The starting design is a 63-residue minibinder whose two helices, joined by an acidic loop, lie against an RsbT co-antagonist protein RsbRD N-terminal domain-containing protein from Desulfobacterales.

Target: MPEEKSQDIVSARKEKWMDQWLDALMSTYPNESARFFKDTTDPFANPVGSAFRNGIRNLFEVLAADAYDPEAARKALDPMVRVRAIQELTPSAALGFIPQIKAIMARDGKAVSNAAGADKIRMDKIAEHADKALLTAFDLYMGCKKHVYTLRAQQARNSVRQLLVKNELISELPDIDPAVME

Starting design: QSFEEALAKFYRLFNAFMNSDDGDDDDDDDVESYEELKEAFKDWLPAAVKKYKRDRKKKKKRQ

The two are predicted to dock like this:
């Protein structure tokens, strides 16, 4: 039985796919902001773009692994998800870039035309892992929003307390952890 | 506010946020840091893009 030569299509195409994936994330920003994020590689000048570039690379390695590791996925996703959380985005607007790796692979004519059985199985596995990564990212995003919401609720409660004190409706209250007040 | 001042403020607040533990109970600092981070981001990004555009134009003229 002839042996296939070990030329892995995923390894051959991954740099192009990661670049297109970064472009997909950047497309959610105005054109000049997207150019800045992608072109400026100095992490002191562009810590946001650095987080996105490193995050895409790390996430791709998680997706390309033999088995999906949720903890590795959390580590790869966390910096990008945190940046998206401060931008007041819906979950779909913030995380919608993640499954785009599937469309990127599917439209790569070189990968599709040249994928043998094992290579197709690897591409299908990356697509499966991307679905799991979207769910992992959703959990992380909701965790960030819960924390931010808790902080906003405390600030709003403090603002209302200050208005009531200012208008002589109550005395000043001690600082109480919102979780304990129930 | 100069680009350097906006960058330094954003960089400090951003790194603190990116390295924070979600379970941290230091809530007075967390509330002020989050609002400061949102405002610092709003100031930083336009300034960074403006500088980038100037630097790109200077590079084109020298070619």
């Amino acid at each position: 039985m002839p042996e296939e030569k070990s030329q892995d299509i995923v390894s051959a195409r991954k740099e192009k796919w990661m670049d297109q994936w970064l472009d997909a994330l950047m497309s959610t920003y105005p054109n000049e902001s997207a150019r800045f994020f992608k072109d400026t590689t100095d992490p002191f000048a562009n810590p946001v773009g650095s987080a996105f570039r490193n995050g895409i690379r790390n996430l791709f390695e998680v997706l390309a692994a033999d088995a999906y590791d949720p903890e590795a996925a959390r580590k790869a996703l966390d910096p990008m998800v945190r940046v998206r959380a401060i931008q007041e985005l819906t979950p779909s607007a913030a995380l919608g870039f993640i499954p785009q790796i599937k469309a990127i692979m599917a439209r790569d004519g070189k990968a599709v035309s040249n994928a043998a059985g094992a290579d197709k199985i690897r591409m299908d596995k990356i697509a499966e892992h991307a679905d799991k990564a979207l769910l992992t990212a959703f959990d992380l995003y909701m965790g960030c929003k819960k924390h931010v919401y808790t902080l906003r609720a405390q600030q709003a409660r403090n603002s209302v307390r200050q208005l009531l004190v200012k208008n002589e409706l109550i005395s000043e209250l001690p600082d109480i952890d919102p979780a304990v007040m129930e | 506010q100069s680009f350097e001042e906006a960058l330094a403020k954003f960089y400090r607040l951003f790194n603190a946020f990116m390295n924070s533990d979600d379970g941290d109970d230091d809530d007075d600092d967390d509330v002020e840091s989050y609002e400061e981070l949102k405002e610092a981001f709003k100031d930083w990004l336009p300034a960074a893009v403006k500088k980038y555009k100037r630097d790109r134009k200077k590079k084109k003229k020298r070619q």

The binder's first helix runs from target F44, P47 and V48 to R82 and I86. Its second helix starts near target L151, passes I86 and Q87, covers F36 and F37, and reaches E32, R35 and D39.

All structures and effects on binding here are computed, and none has been tested experimentally. Each trial mutates the parent, meaning the best design so far.

## Trial 1: Y52V + R56D

What does Y52V + R56D do to binding?

Prediction: Binding weakens. Binder Y52 lies against target R35, F36 and D39 and hydrogen-bonds to D39, whereas valine reaches only F36. Binder D56 loses the salt bridge to target E32, although binder K53 takes one up. The lost tyrosine contacts are a plausible cause, but neither mutation is isolated.

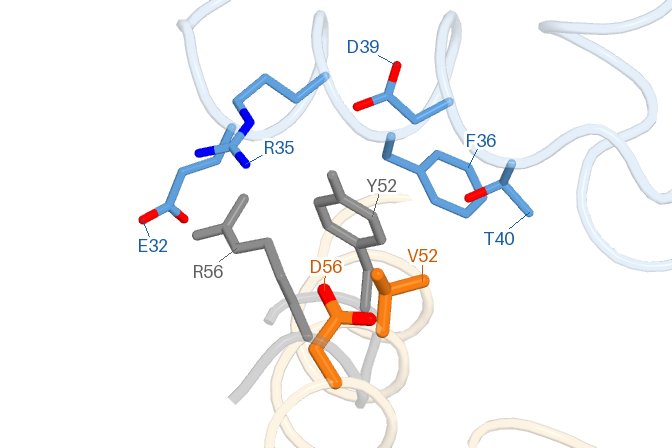
Y52V + R56D near target E32, R35, F36 and D39, with old side chains gray, new ones orange and target residues blue. Here and below, any dashes link polar atoms that lie close in one sampled model; the text follows the consensus of the predictions, so the two can differ.

## Trial 2: F14M + A48V

True or false: F14M + A48V would outperform the parent.

Prediction: False, it would underperform. Binder F14 spans target P47, V48 and V83, but methionine keeps only P47, and nearby contacts rearrange. Binder position 48 still touches target F36, so poorer coverage by position 14 seems the likelier cost.

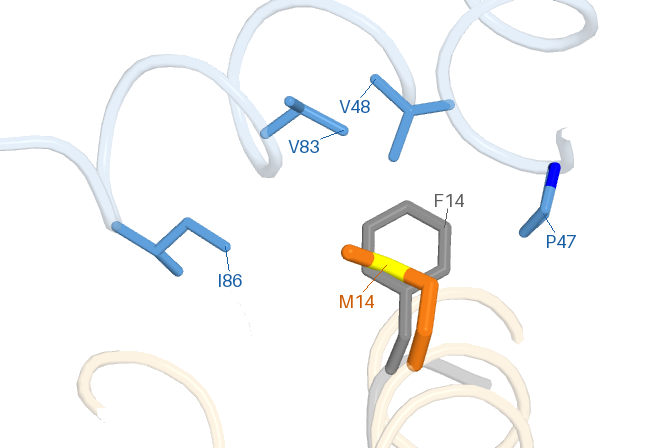
F14M beside target P47, V48, V83 and I86.

## Trial 3: L45A + R56D

Which binds more strongly, L45A + R56D or the parent?

Prediction: The parent, by far. The variant cannot be placed reliably on the target. Alanine presumably gives up much of binder L45's hydrophobic contact with target F36 and F37, while aspartate puts a negative charge where arginine pairs with target E32.

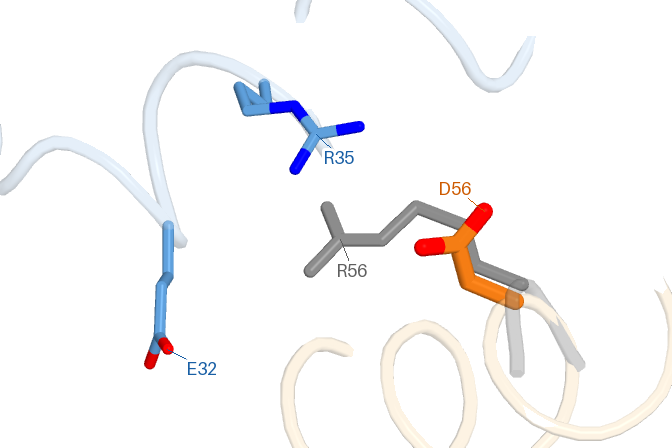
R56D with target E32 and R35.

## Trial 4: V49S + Y52S

How does V49S + Y52S affect binding?

Prediction: Binding becomes much weaker, and no dependable bound arrangement emerges. In the parent, V49 and Y52 both cover target F36 and some of its neighbors. Two small, polar serines probably leave that aromatic ring poorly covered.

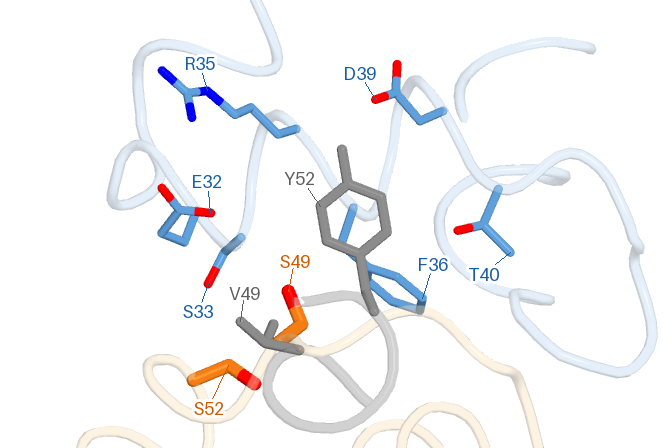
V49S + Y52S laid onto the parent's pose, near target E32, S33, F36 and D39.

## Trial 5: F41Y

True or false: F41Y would bind better than the parent.

Prediction: True. Binder F41 rests against target I86 and Q87. Tyrosine keeps the ring beside Q87 and adds a hydrogen bond to it, which likely explains the gain, since a hydroxyl suits a polar neighbor. F41Y is carried forward.

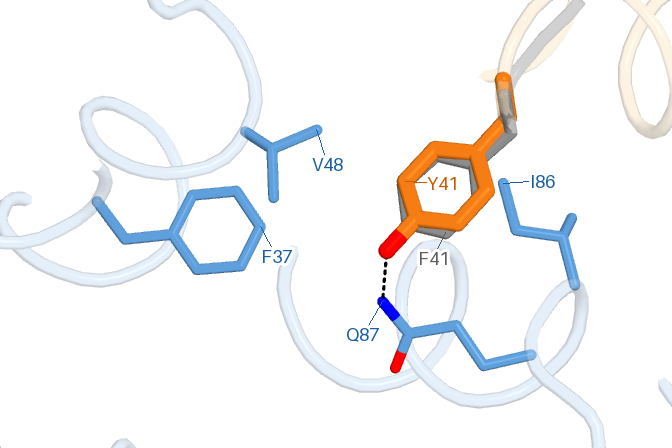
F41Y among target F37, V48, I86 and Q87.

## Trial 6: D22L + R56W

How does D22L + R56W rank against the parent?

Prediction: They look about equivalent, so the parent stays. Binder D22 only grazes target R82, while leucine reaches R82, C144 and H147. Binder W56 finds no stable contact, and binder K53 takes over the salt bridge to target E32. Gain and loss may cancel, or both may be small.

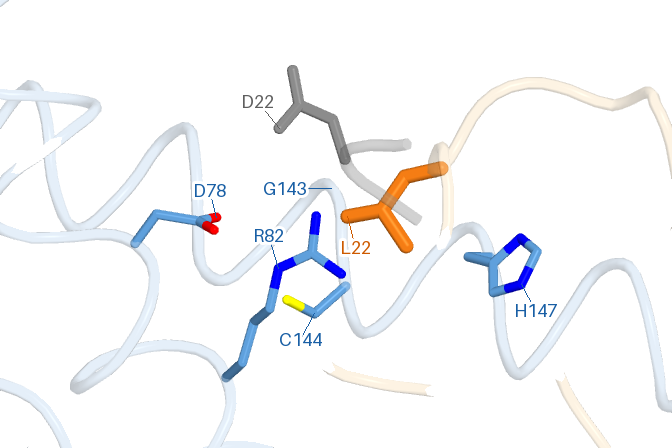
D22L near target R82, C144 and H147.

## Trial 7: F10M

What consequence does F10M have for binding?

Prediction: Binding becomes weaker. Binder F10 sits on target P47 and V48, whereas methionine merely brushes V48. Binder Y41 picks up contact with V48, but this apparently cannot replace the broad ring.

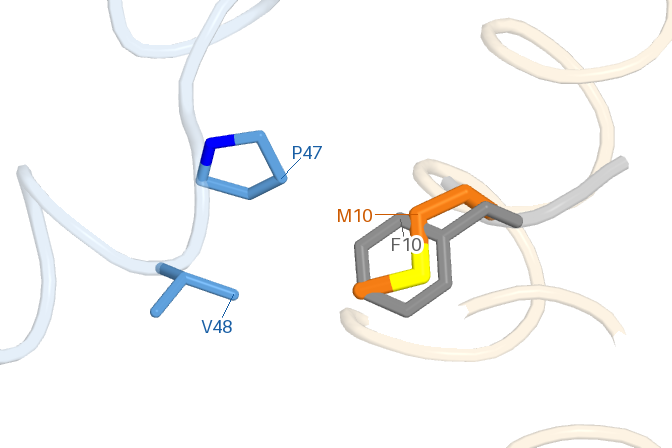
F10M beside target P47 and V48.

## Trial 8: D25N

True or false: D25N would outperform the parent.

Prediction: False, the two would roughly tie, and D25N is not kept. Either side chain at this binder loop position only skims target H147, so its charge seems to matter little.

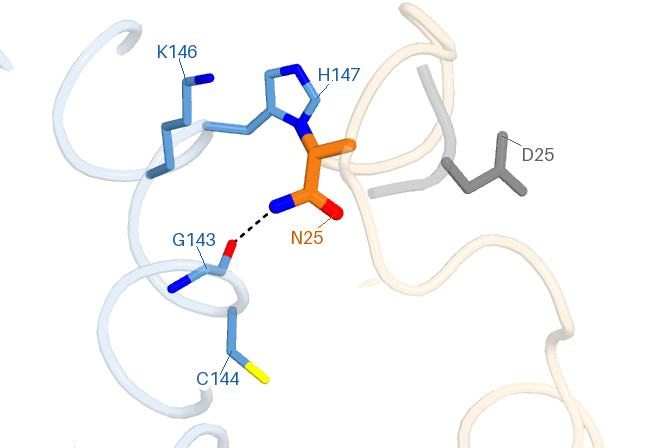
D25N near target C144, K146 and H147, with the parent laid onto the new pose.

## Trial 9: F17W + Y34F

Which holds the target more tightly, F17W + Y34F or the parent?

Prediction: The variant appears stronger. Binder W17 retains the contacts with target R82 and I86, reaches C144, and adds a hydrogen bond to the R82 backbone, something a phenyl ring cannot donate. Binder F34 keeps target I86 and V148 and adds A85, while binder L7 loses target A45. Either mutation could supply the gain, and both are carried forward.

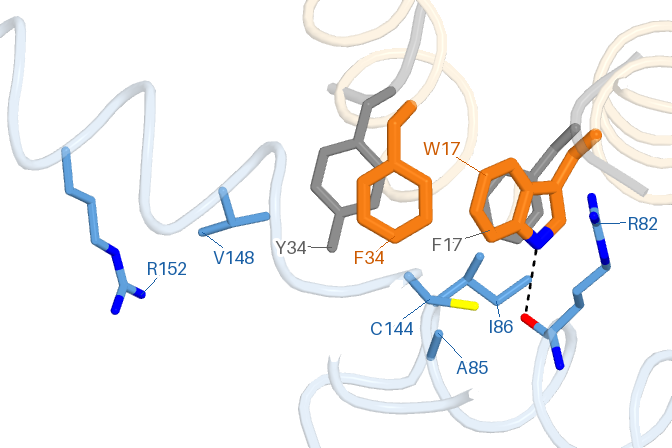
F17W + Y34F with target R82, A85, I86, C144 and V148.

## Trial 10: W44Y + L45D

What happens to binding with W44Y + L45D?

Prediction: It weakens greatly. Binder W44 covers target F36, F37 and V48; tyrosine keeps only F37, though it hydrogen-bonds to the backbone of target A45. Binder D45 loses leucine's hold on F36 and F37, and contacts farther along the helix slip. A smaller ring and a charge probably suit this hydrophobic patch poorly.

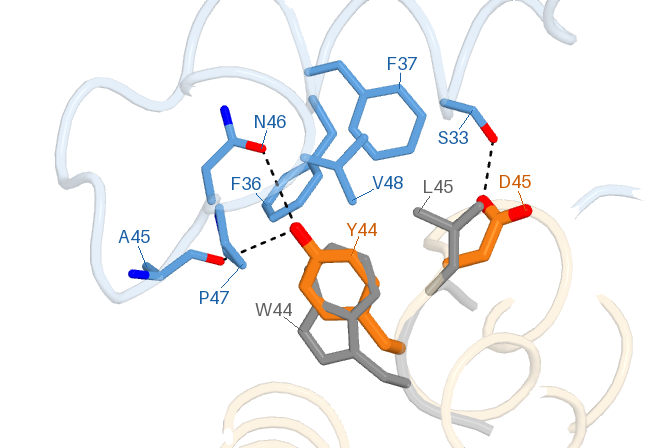
W44Y + L45D near target F36, F37, A45 and V48.

## Trial 11: D30V + L45D

True or false: D30V + L45D would beat the parent.

Prediction: False, it would fall far behind. The binder adopts a different pose, with V30 against target L151 where aspartate had grazed H147. Binder D45 again has no lasting contact. A charge facing target F36 and F37 may contribute, but either mutation could drive the loss.

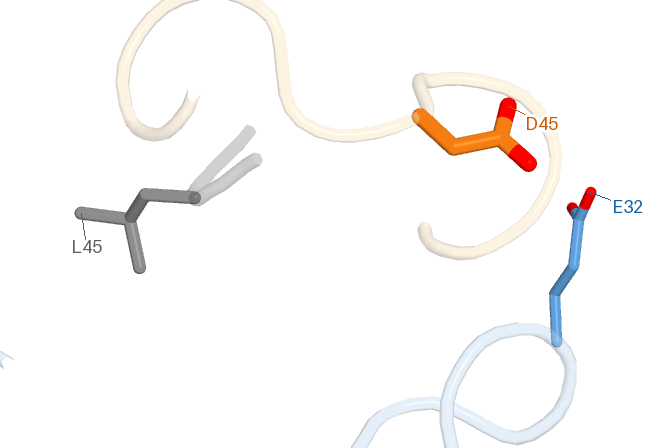
L45D with target E32, the parent laid onto the new pose.

## Trial 12: L37Q + Y41W

Between L37Q + Y41W and the parent, which binds more strongly?

Prediction: The parent, by a wide margin. Binder position 37 still touches target I86, now with a polar side chain. Binder W41 gains target F37, V48 and V83 but loses I86 and the hydrogen bond to Q87. That lost bond, the added bulk or the polarity beside I86 may outweigh the wider contact.

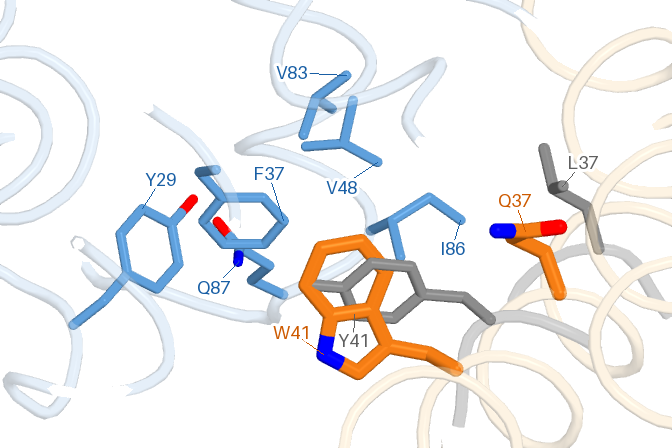
L37Q + Y41W among target F37, V48, V83, I86 and Q87.

## Trial 13: Y11Q + M18Y + K53R

What does Y11Q + M18Y + K53R do to binding?

Prediction: Binding becomes far weaker. Binder Q11 only brushes target F44 and P47, where tyrosine had rested. Binder Y18 keeps target P79 but loses R82 and V83, and hydrogen bonds from binder W17 and S20 to R82 disappear. Binder R53 gains a salt bridge to target E32, apparently too little to offset the first helix's losses.

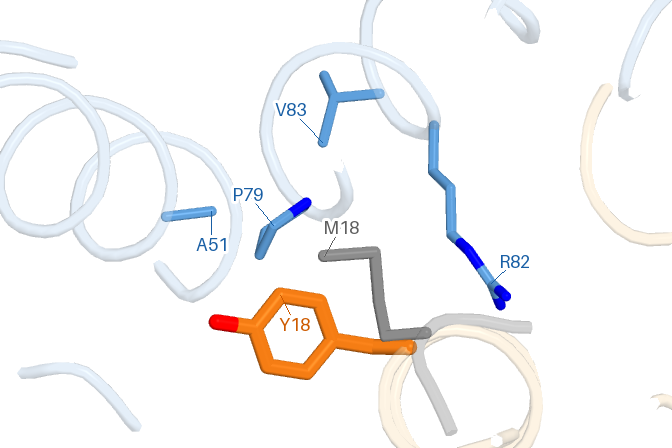
M18Y beside target P79, R82 and V83.

## Trial 14: W17M + Y41A

True or false: W17M + Y41A would outperform the parent.

Prediction: False, it would do much worse, with no trustworthy placement on the target. The mutations remove the binder rings that contact target R82, I86, Q87 and C144, along with their side-chain hydrogen bonds. This plausibly undermines the center of the interface, though each mutation's share is unknown.

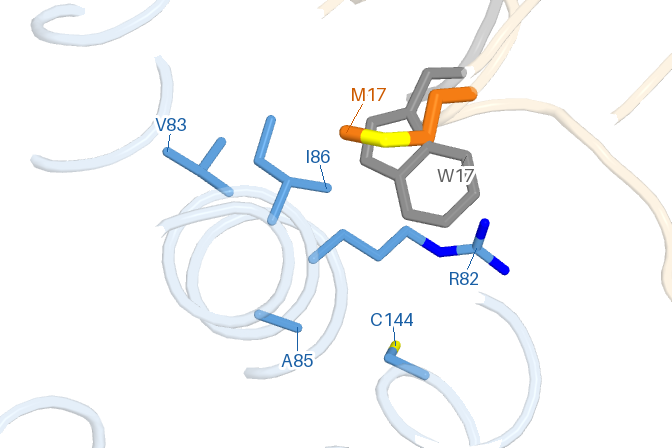
W17M with target R82, I86 and C144.

## Trial 15: D30V

How does D30V alone rank against the parent?

Prediction: The parent binds far more strongly. Both side chains scarcely touch target H147, so local contacts do not explain the result. The pose shifts: binder Y11 loses target F44 and P47, binder F10 trades target V48 for R82, and binder F3 moves onto P47 and V48. Aspartate may help stabilize the start of the second helix. Trial 11 therefore cannot be blamed on L45D alone.

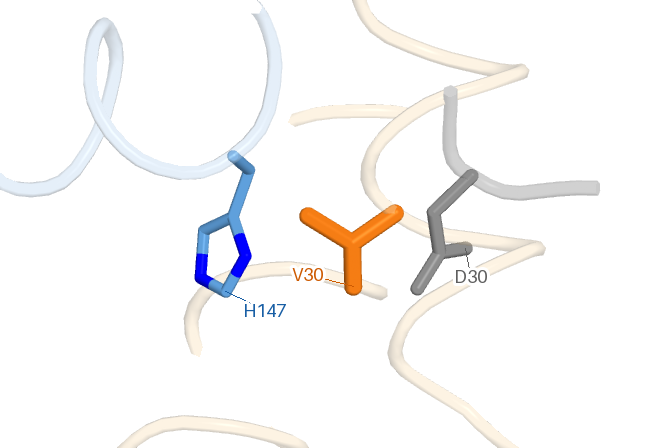
D30V near target H147.

## Trial 16: V31A + E35Y + K38E

What consequence does V31A + E35Y + K38E have for binding?

Prediction: Binding becomes stronger. Binder A31 keeps target L151 and exchanges H147 for Q154 and Q155. Binder Y35 also lies against Q155, where glutamate had only grazed V148. Binder K38 touches target I86 and pairs with E88, while E38 pairs with target R152. Better fit and charge matching along this target helix may both help, and all three mutations are kept.

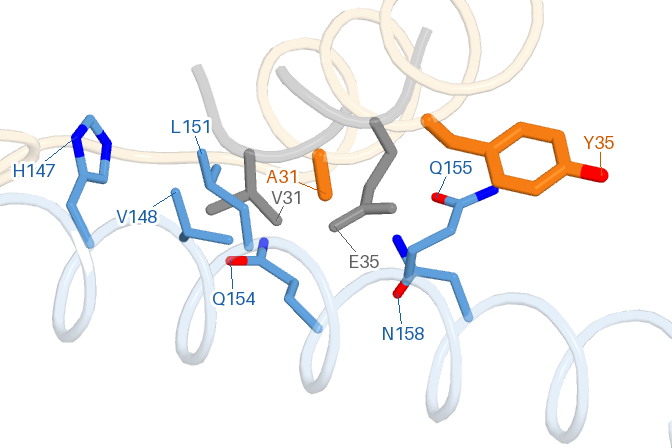
V31A + E35Y near target V148, L151, Q154 and Q155.

## The resulting design

The best design overall carries F17W + V31A + Y34F + E35Y + K38E + F41Y. It is predicted to bind far better than the start, with a confidently modeled interface.

Final design: QSFEEALAKFYRLFNAWMNSDDGDDDDDDDAESFYELEEAYKDWLPAAVKKYKRDRKKKKKRQ

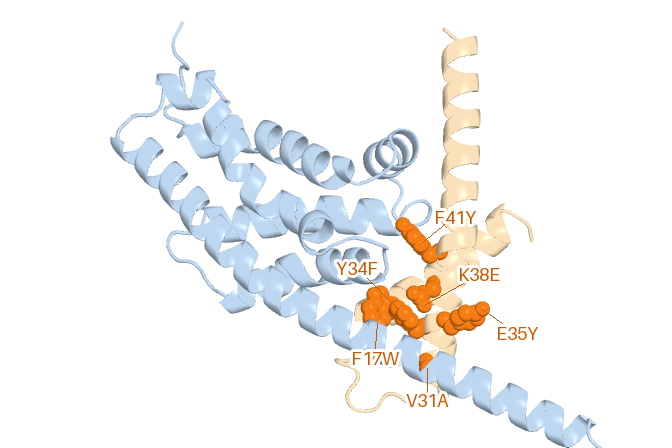
The final complex, with the target pale blue, the binder pale orange and side chains that differ from the start as orange spheres.

## What does this target want from a binder?

The predictions favor broad hydrophobic coverage, with binder F10, Y11 and F14 around target P47, and M18 against target P79, R82 and V83. On the second helix, they favor binder W44, L45, V49 and Y52 around target F36 and its neighbors.

At the center, they favor rings that also form hydrogen bonds: binder W17 at target R82 and binder Y41 at target Q87, with binder F34 on target I86. Along target L151 to Q155, the favored binder combination is a small residue at 31, tyrosine at 35 and an acid at 38. Among the gains, only F41Y is isolated.

The predictions argue against shrinking the contacting rings, placing small or charged residues over target F36 and F37, and assuming that a larger side chain fits better. Binder D25N and D22L + R56W appear tolerated, but binder D30 is best kept, since even a residue that hardly meets the target can influence the modeled pose.